# Refining a nanobody against a bacterial AtuA-like ferredoxin-fold protein

The surface this nanobody covered was mostly a set of strands, bordered by loops and a little helix. It offered hydrophobic side chains, positive charges and exposed backbone available for hydrogen bonding. It belonged to the target, a bacterial AtuA-like ferredoxin-fold domain-containing protein. Every structure and outcome here was computed, and none was measured.

Target sequence: MILRELAHARTGDKGDISCVSVIAYDMADYPRLMQVVTVERVAAHFAGIAKGPVRRYELPGIGALNFVLKGALGGGVTRSLALDAHGKCLASLMLELDIPADAGSS

Starting nanobody: QLQLVESGGGLVQAGGSMRLSCAASGFSSDAPMGWHRQAPGKQRELVAKIIDTDTFYDDSVKGRFTISRDNTKNTVYLQMNSLKVEDTAVYYCAALGDEDGMYYEYWGQGTQVTVSS

Backbone model:
């Protein structure tokens, strides 16, 4: 299944830092998101766009995970790649992340 | 300067109504926001959350509480109707805000709601 089914996403960008927050719609899904939306999955998902390290911060009051993508725009040259050639932003790309279906259903 | 300013708490009789407000200075007009409460001796619990225009409620308050947003004032409301003594708690506004390219969770100071029988 894809992340859009369980969560909303937002993009922040100031200076050389880009971030994408993933916000669970239902708080009951937040533990699952913490377990499956890992730094490793996100780094692989953005491999063609983000060249720097990926860090995850947990924001449990709103049910969010914030991913910081330092150097996501390739340092100084690729800052415009946060909006790809078709205008797709990092939040839209994050929501396309494939995640494990519930263990009992797929 | 991201700031959450709460108002509207106080004392109310059971069966009454109260509206809490949370002014969200410096947040985007569509920032995810929510209300939590913590009763004495209980864990803090989410009461209601708004993401863009979608709303979500704890089962204990469905049909009695309504979260809403005024995008022109960057303010989120919690309308509490048919109040019960069990609704007595400190209520906290929370929001997801962007500062220096990072999302942080911001909290208001908390406001006491006391429901008397």

Residues are numbered sequentially along each chain, without an antibody numbering scheme.

In the starting model, the nanobody's CDR1 met target R10 through S28, D30 and P32. In CDR2, K49 hydrogen-bonded to the target backbone and I51 lay against target H8, I23 and Y25. CDR3 placed Y103 across the strands, while its E105 joined framework H36 and W107 around target G61. Each trial altered the working design, meaning the best sequence found up to that point.

## Trial 1: I51V+E105W

I51V+E105W ranked far lower than the starting design and was discarded. The variant could not be placed reliably on the target. Valine shortened the CDR2 side chain resting on target H8, I23 and Y25, while tryptophan replaced a CDR3 glutamate that hydrogen-bonded to the backbone of target G61 and I62. Either change could have been responsible.

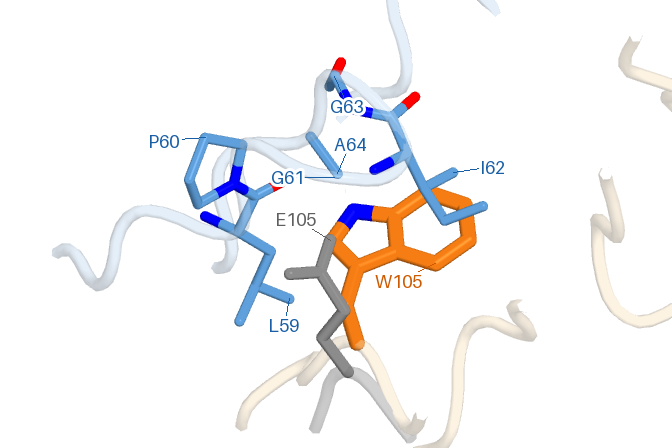
E105W laid onto the earlier pose near target L59, G61 and I62, with the old side chain gray, the new one orange and target residues blue. Throughout, dashed lines are the polar contacts of just the one model drawn; the discussion ignores those that don't recur across predictions.

## Trial 2: D30L

D30L left predicted affinity about the same and was not kept. Leucine gave up the CDR1 salt bridge to target R10 but preserved the backbone hydrogen bond. Nanobody D52 formed its own salt bridge to that arginine, which may have compensated.

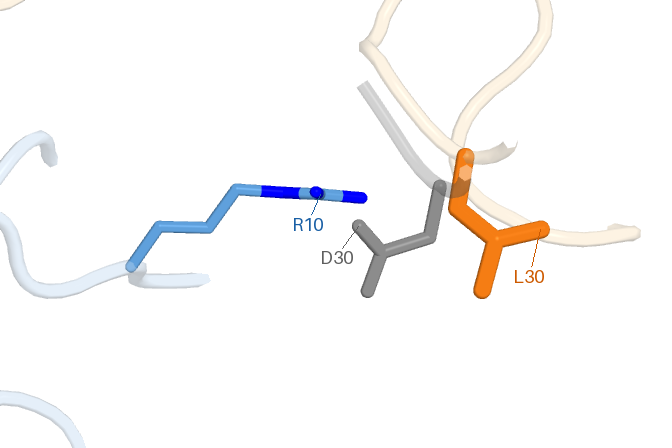
D30L beside target R10.

## Trial 3: G101D+M102V

The CDR3 pair G101D+M102V was predicted to diminish binding and was dropped. Glycine had only skimmed target G12, D13, K14 and C19, whereas aspartate rested on target I17. Valine traded methionine's contact with target V68 for one with Y57. Nanobody K49, L96 and Y103 also lost packing against target I62, I23 and R10, respectively, suggesting that the disturbance spread beyond the changed residues.

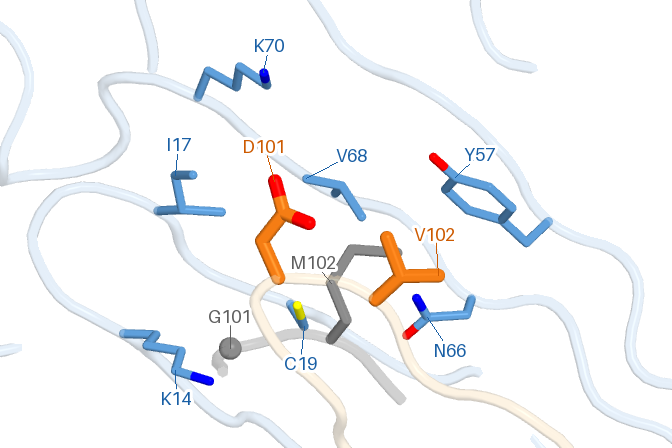
G101D+M102V near target K14, I17, Y57 and V68.

## Trial 4: K49I+Y103L

With K49I+Y103L, predicted affinity fell sharply, and the starting design stayed. No dependable binding geometry emerged. Isoleucine could not reproduce the lysine's hydrogen bonds to the backbone of target A24 and I62. Leucine removed the aromatic ring that had spanned target R10, T11, C19 and S21. Both losses were plausible causes.

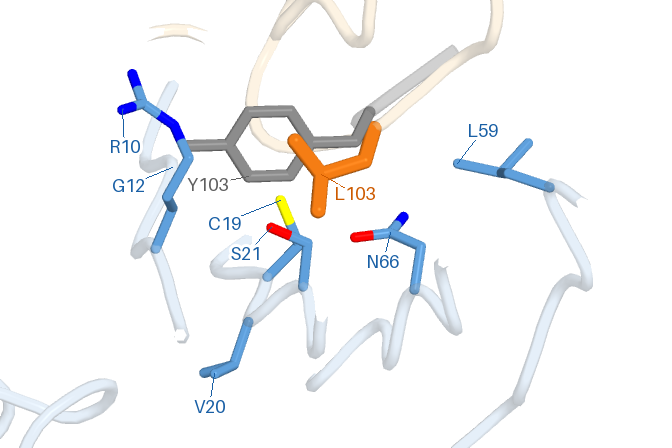
Y103L superimposed on the earlier pose, with target R10, C19, S21 and N66.

## Trial 5: A95I+G101F

A95I+G101F ranked much lower and was set aside. These small CDR3 residues had grazed the target, A95 at I62 and G101 around G12 to K14. Bulkier replacements may have crowded the interface or reshaped the loop, but the modelled complex was too uncertain to tell.

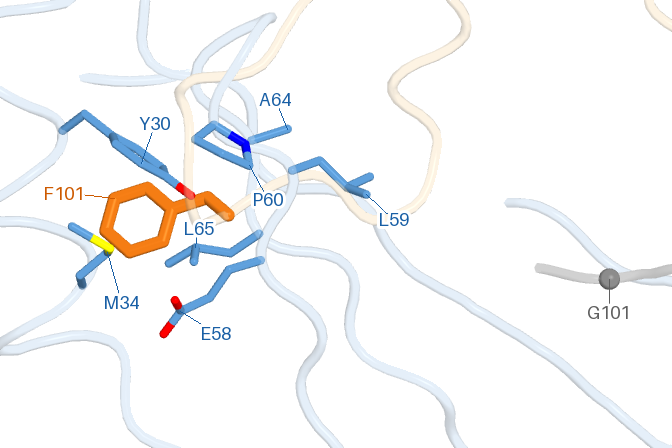
G101F laid onto the earlier pose, with target Y30, M34, L59 and P60 drawn.

## Trial 6: L96I+Y103W

L96I+Y103W ranked about level with the working design, which was retained. In CDR3, position 96 moved from target I23 to L59 and I62. Tryptophan kept the tyrosine's packing partners and added target G12 and N66, but lacked its hydrogen bond to the T11 backbone. Nanobody K49 also stopped packing against target I62, so gains and losses may have cancelled.

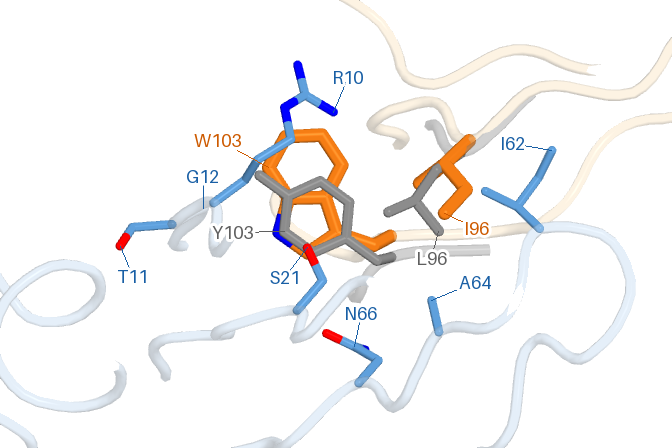
L96I+Y103W among target R10, T11, G12, I62 and N66.

## Trial 7: M102F

Predicted affinity held steady with M102F, and the change was not adopted. The new CDR3 ring maintained methionine's contact with target V68 and also reached I17. The extra hydrophobic contact brought no evident advantage.

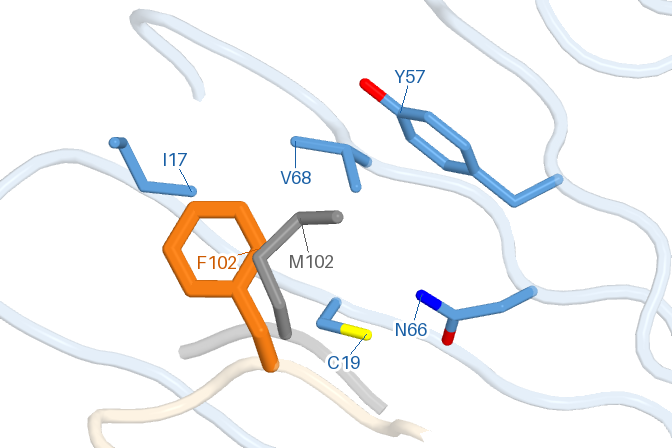
M102F next to target I17, Y57 and V68.

## Trial 8: G34Q+D100H

G34Q+D100H ranked lower and was not carried forward. In CDR1, glutamine reached target I62, which glycine had scarcely contacted, and hydrogen-bonded to its backbone. However, nanobody K49 lost its hydrogen bond and packing there, and framework H36 lost packing against target G61. The glutamine may therefore have displaced established interactions. In CDR3, position 100 only brushed target K14 with either side chain.

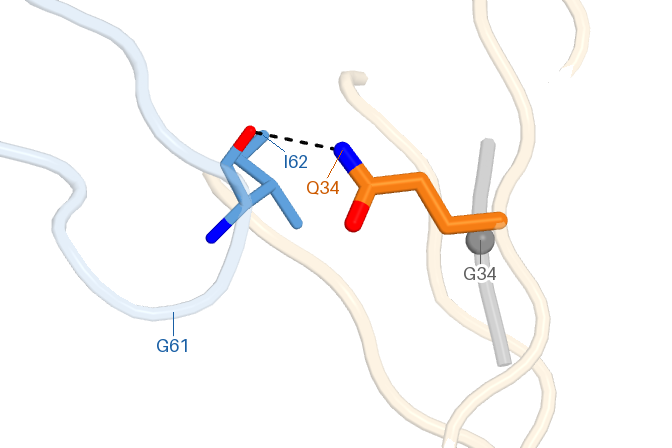
G34Q beside target G61 and I62.

## Trial 9: F56V+G101P

Predicted affinity fell with F56V+G101P, so the working design stood. CDR2 position 56 remained at the fringe near target Y25, while the CDR3 proline settled against target K14 and I17. Nanobody D54 gained contact with target Y25, and nanobody K49 lost packing against target I62. These contacts did not clearly explain the decline, though proline may have restricted a loop shape that glycine allowed.

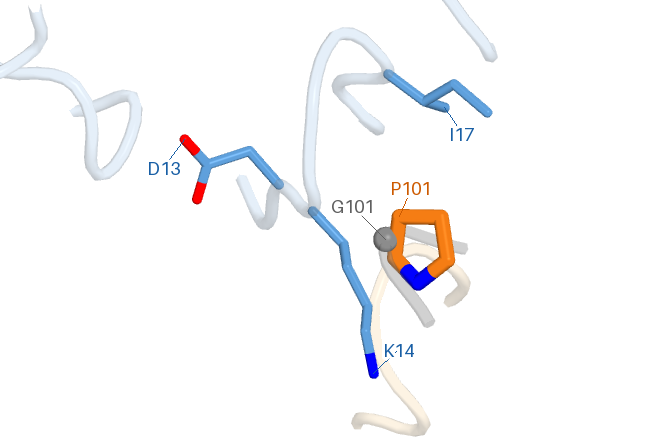
G101P near target D13, K14 and I17.

## Trial 10: P32L+A95M

P32L+A95M was predicted to diminish binding greatly and was rejected. The CDR1 proline had sat against target R10 and I23, with the CDR3 alanine just reaching target I62. The variant had no trustworthy placement, perhaps because the longer side chains did not fit or because CDR1 lost the proline's rigidity.

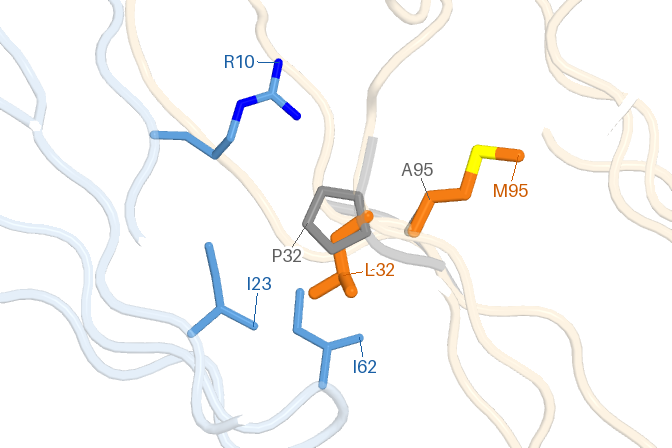
P32L+A95M with target R10, I23 and I62.

## Trial 11: K49T+Y103F

K49T+Y103F ranked far below the working design and was discarded. Its orientation on the target was unresolved. Threonine was probably too short to bridge the backbone of target A24 and I62 as lysine had. Phenylalanine kept the ring at position 103 but lacked the hydroxyl for bonding to target T11. This trial alone could not separate the effects.

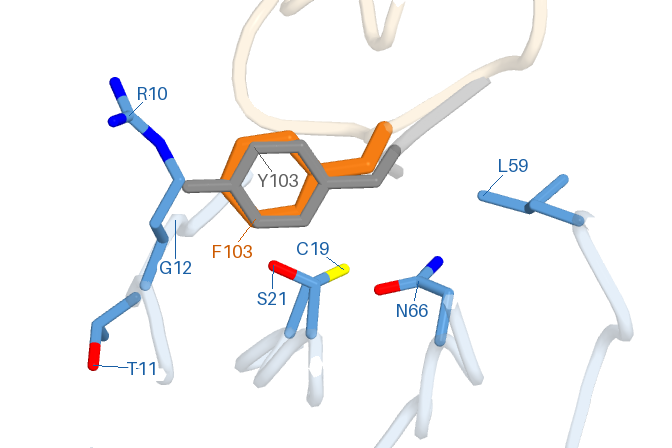
Y103F near target R10, T11, C19 and S21.

## Trial 12: I51L+L96W

I51L+L96W lowered predicted affinity and was not kept. Leucine at position 51 preserved the contacts with target H8, I23 and Y25. Tryptophan at 96 left target I23 and spread over S21, L59, I62, A64 and N66. Meanwhile, nanobody K49, Y103 and E105 lost packing against target I62, R10 and L59, respectively. The large ring may have won its contacts at its neighbours' expense.

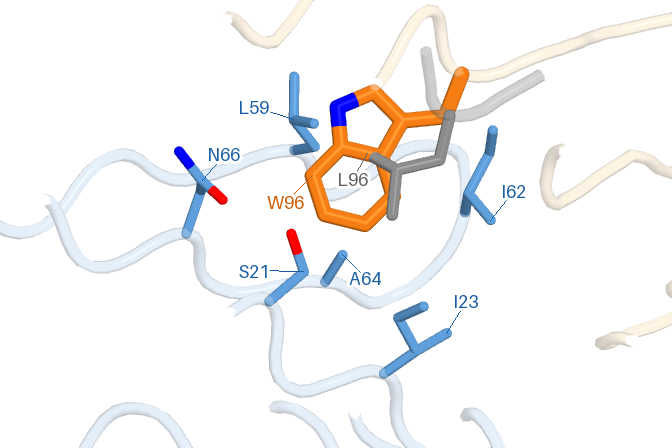
L96W among target S21, I23, L59, I62 and N66.

## Trial 13: I51W

I51W alone caused a steep fall in predicted affinity and was dropped. The model gave no reliable complex. Isoleucine had nestled against target H8, I23 and Y25, and that site probably could not accommodate a broad, rigid indole ring.

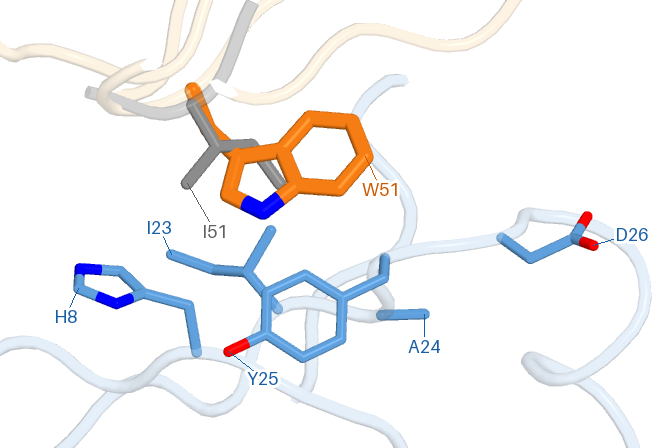
I51W beside target H8, I23 and Y25.

## Trial 14: D98L+Y103F

D98L+Y103F ranked higher and became the working design. Phenylalanine lost the hydrogen bond to the target T11 backbone, yet kept the ring's packing against R10, T11, C19 and S21 and added N66. Leucine at 98, like the aspartate before it, made only glancing contact near target G12. Nanobody D100 gained a salt bridge to target K14, possibly because removing a nearby negative charge let CDR3 settle differently.

Neither change could be credited alone. Still, phenylalanine was acceptable here, which made K49T the likelier culprit in trial 11.

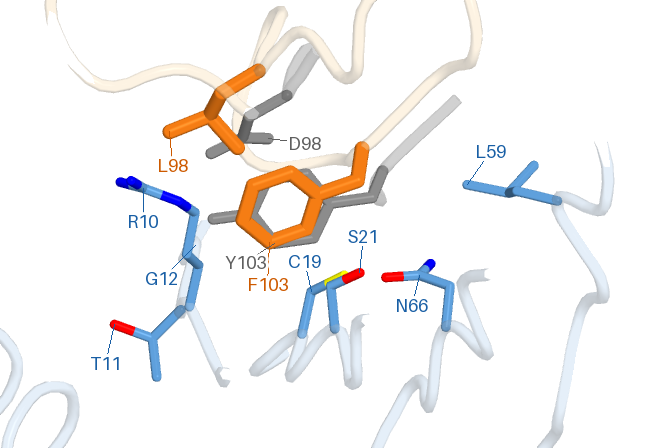
D98L+Y103F near target R10, T11, G12, C19, S21 and N66.

## Trial 15: P32L+K49M

P32L+K49M ranked far lower than the new working design and was rejected. No convincing arrangement of the complex was found. Methionine offered much of lysine's length without the amino group that bonded to the backbone of target A24 and I62. Leucine again replaced the proline against target R10 and I23, so the cause remained ambiguous.

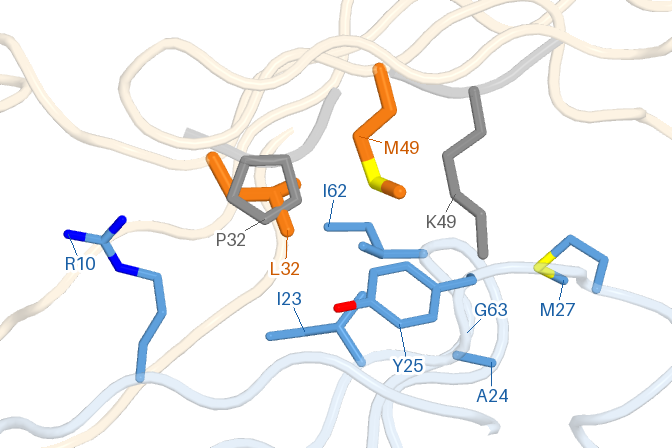
P32L+K49M with target R10, I23, A24, M27 and I62.

## Trial 16: D30Y+G101P

Predicted affinity dropped heavily with D30Y+G101P, and neither change was kept. The variant's position was too uncertain for its contacts to be read. Tyrosine removed the charge paired with target R10, although D30L had done that at no clear cost. Suspicion therefore fell on tyrosine's bulk, the CDR3 proline or their combination.

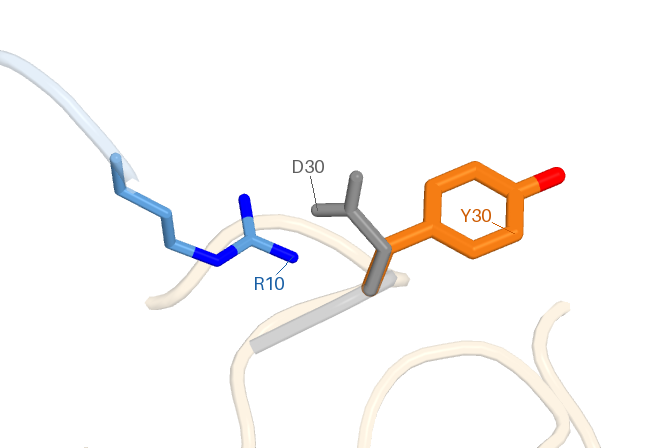
D30Y overlaid on the earlier pose beside target R10.

## Trial 17: M102R

M102R was predicted to boost binding and joined the working design. Arginine kept methionine's contact with target V68 and added Y57, while nanobody L96 gained contact with target L59. No salt bridge appeared. A reasonable inference is that arginine's long aliphatic stem served the valine while its flat, charged tip suited the tyrosine ring.

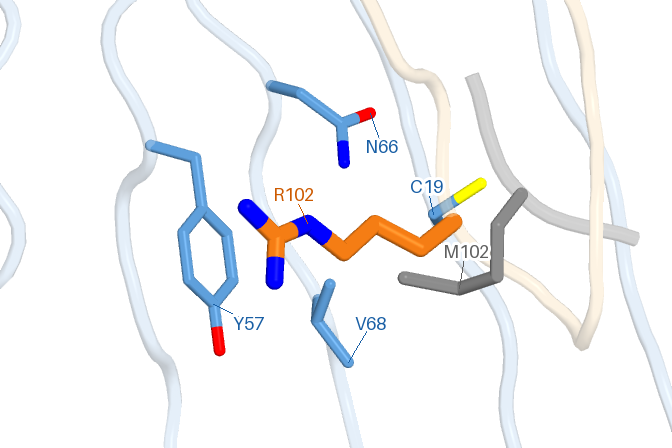
M102R next to target Y57, N66 and V68.

## Trial 18: P32A+I51R

P32A+I51R made no appreciable difference to the ranking, and the working design stayed. Alanine loosened the proline's contacts with target R10 and I23. Arginine left target I23 and Y25, lay along H8 and R10, and hydrogen-bonded to H8 and the A9 backbone. Its flexibility may have allowed a polar alternative that offset the lost packing.

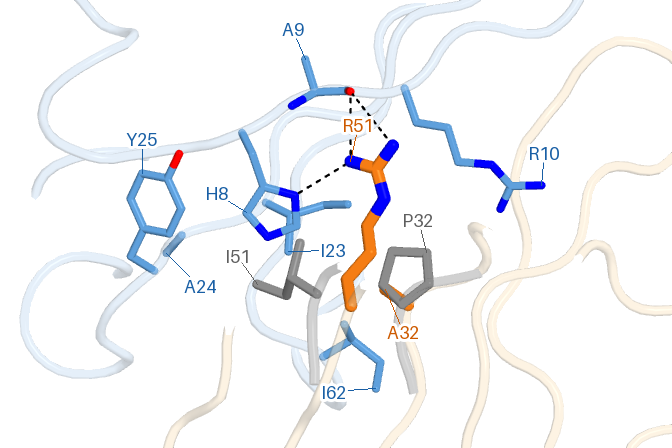
P32A+I51R among target H8, A9, R10, I23 and Y25.

## The resulting design: D98L+M102R+Y103F

The best design overall carried D98L+M102R+Y103F, all in CDR3. It ranked far higher than the start, and its interface was modelled with confidence.

Final nanobody: QLQLVESGGGLVQAGGSMRLSCAASGFSSDAPMGWHRQAPGKQRELVAKIIDTDTFYDDSVKGRFTISRDNTKNTVYLQMNSLKVEDTAVYYCAALGLEDGRFYEYWGQGTQVTVSS

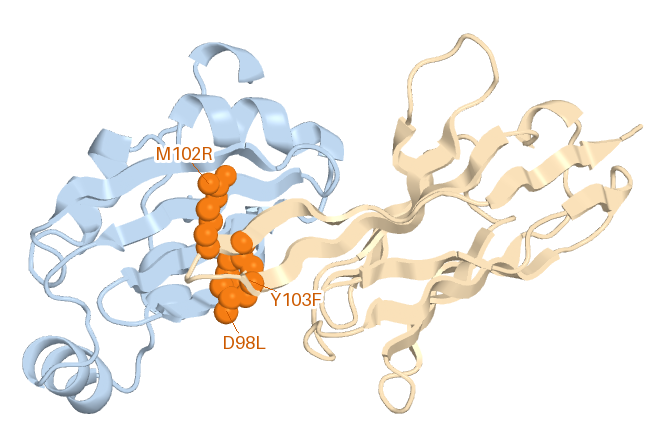
The whole final complex, with the target pale blue, the nanobody pale orange and side chains that differ from the start as orange spheres.

## What this target wants from a binder

The predictions favored an aromatic ring at nanobody position 103, lying over target R10, T11, C19 and S21. Phenylalanine did best, in company with L98 and a salt bridge from D100 to target K14. At position 102 they preferred arginine spanning target Y57 and V68, the only gain traced to a single change.

They also favored retaining the polar side chains that held the target backbone: K49 at target A24 and I62, E105 at target G61 and I62, and H36 at target G61. Every replacement of K49 or E105 ranked far lower, though always alongside another change, and H36 was never varied. Nanobody P32 and I51 suited the patch around target I23, with alanine and arginine together a comparable alternative. The charge on nanobody D30 appeared dispensable.

The clearest thing to avoid was tryptophan at nanobody position 51. Paired changes also argued, less directly, against leucine at 32, tryptophan at 96 and larger residues in place of G34, A95 or G101. Added contact tended to go unrewarded when existing interactions were lost elsewhere.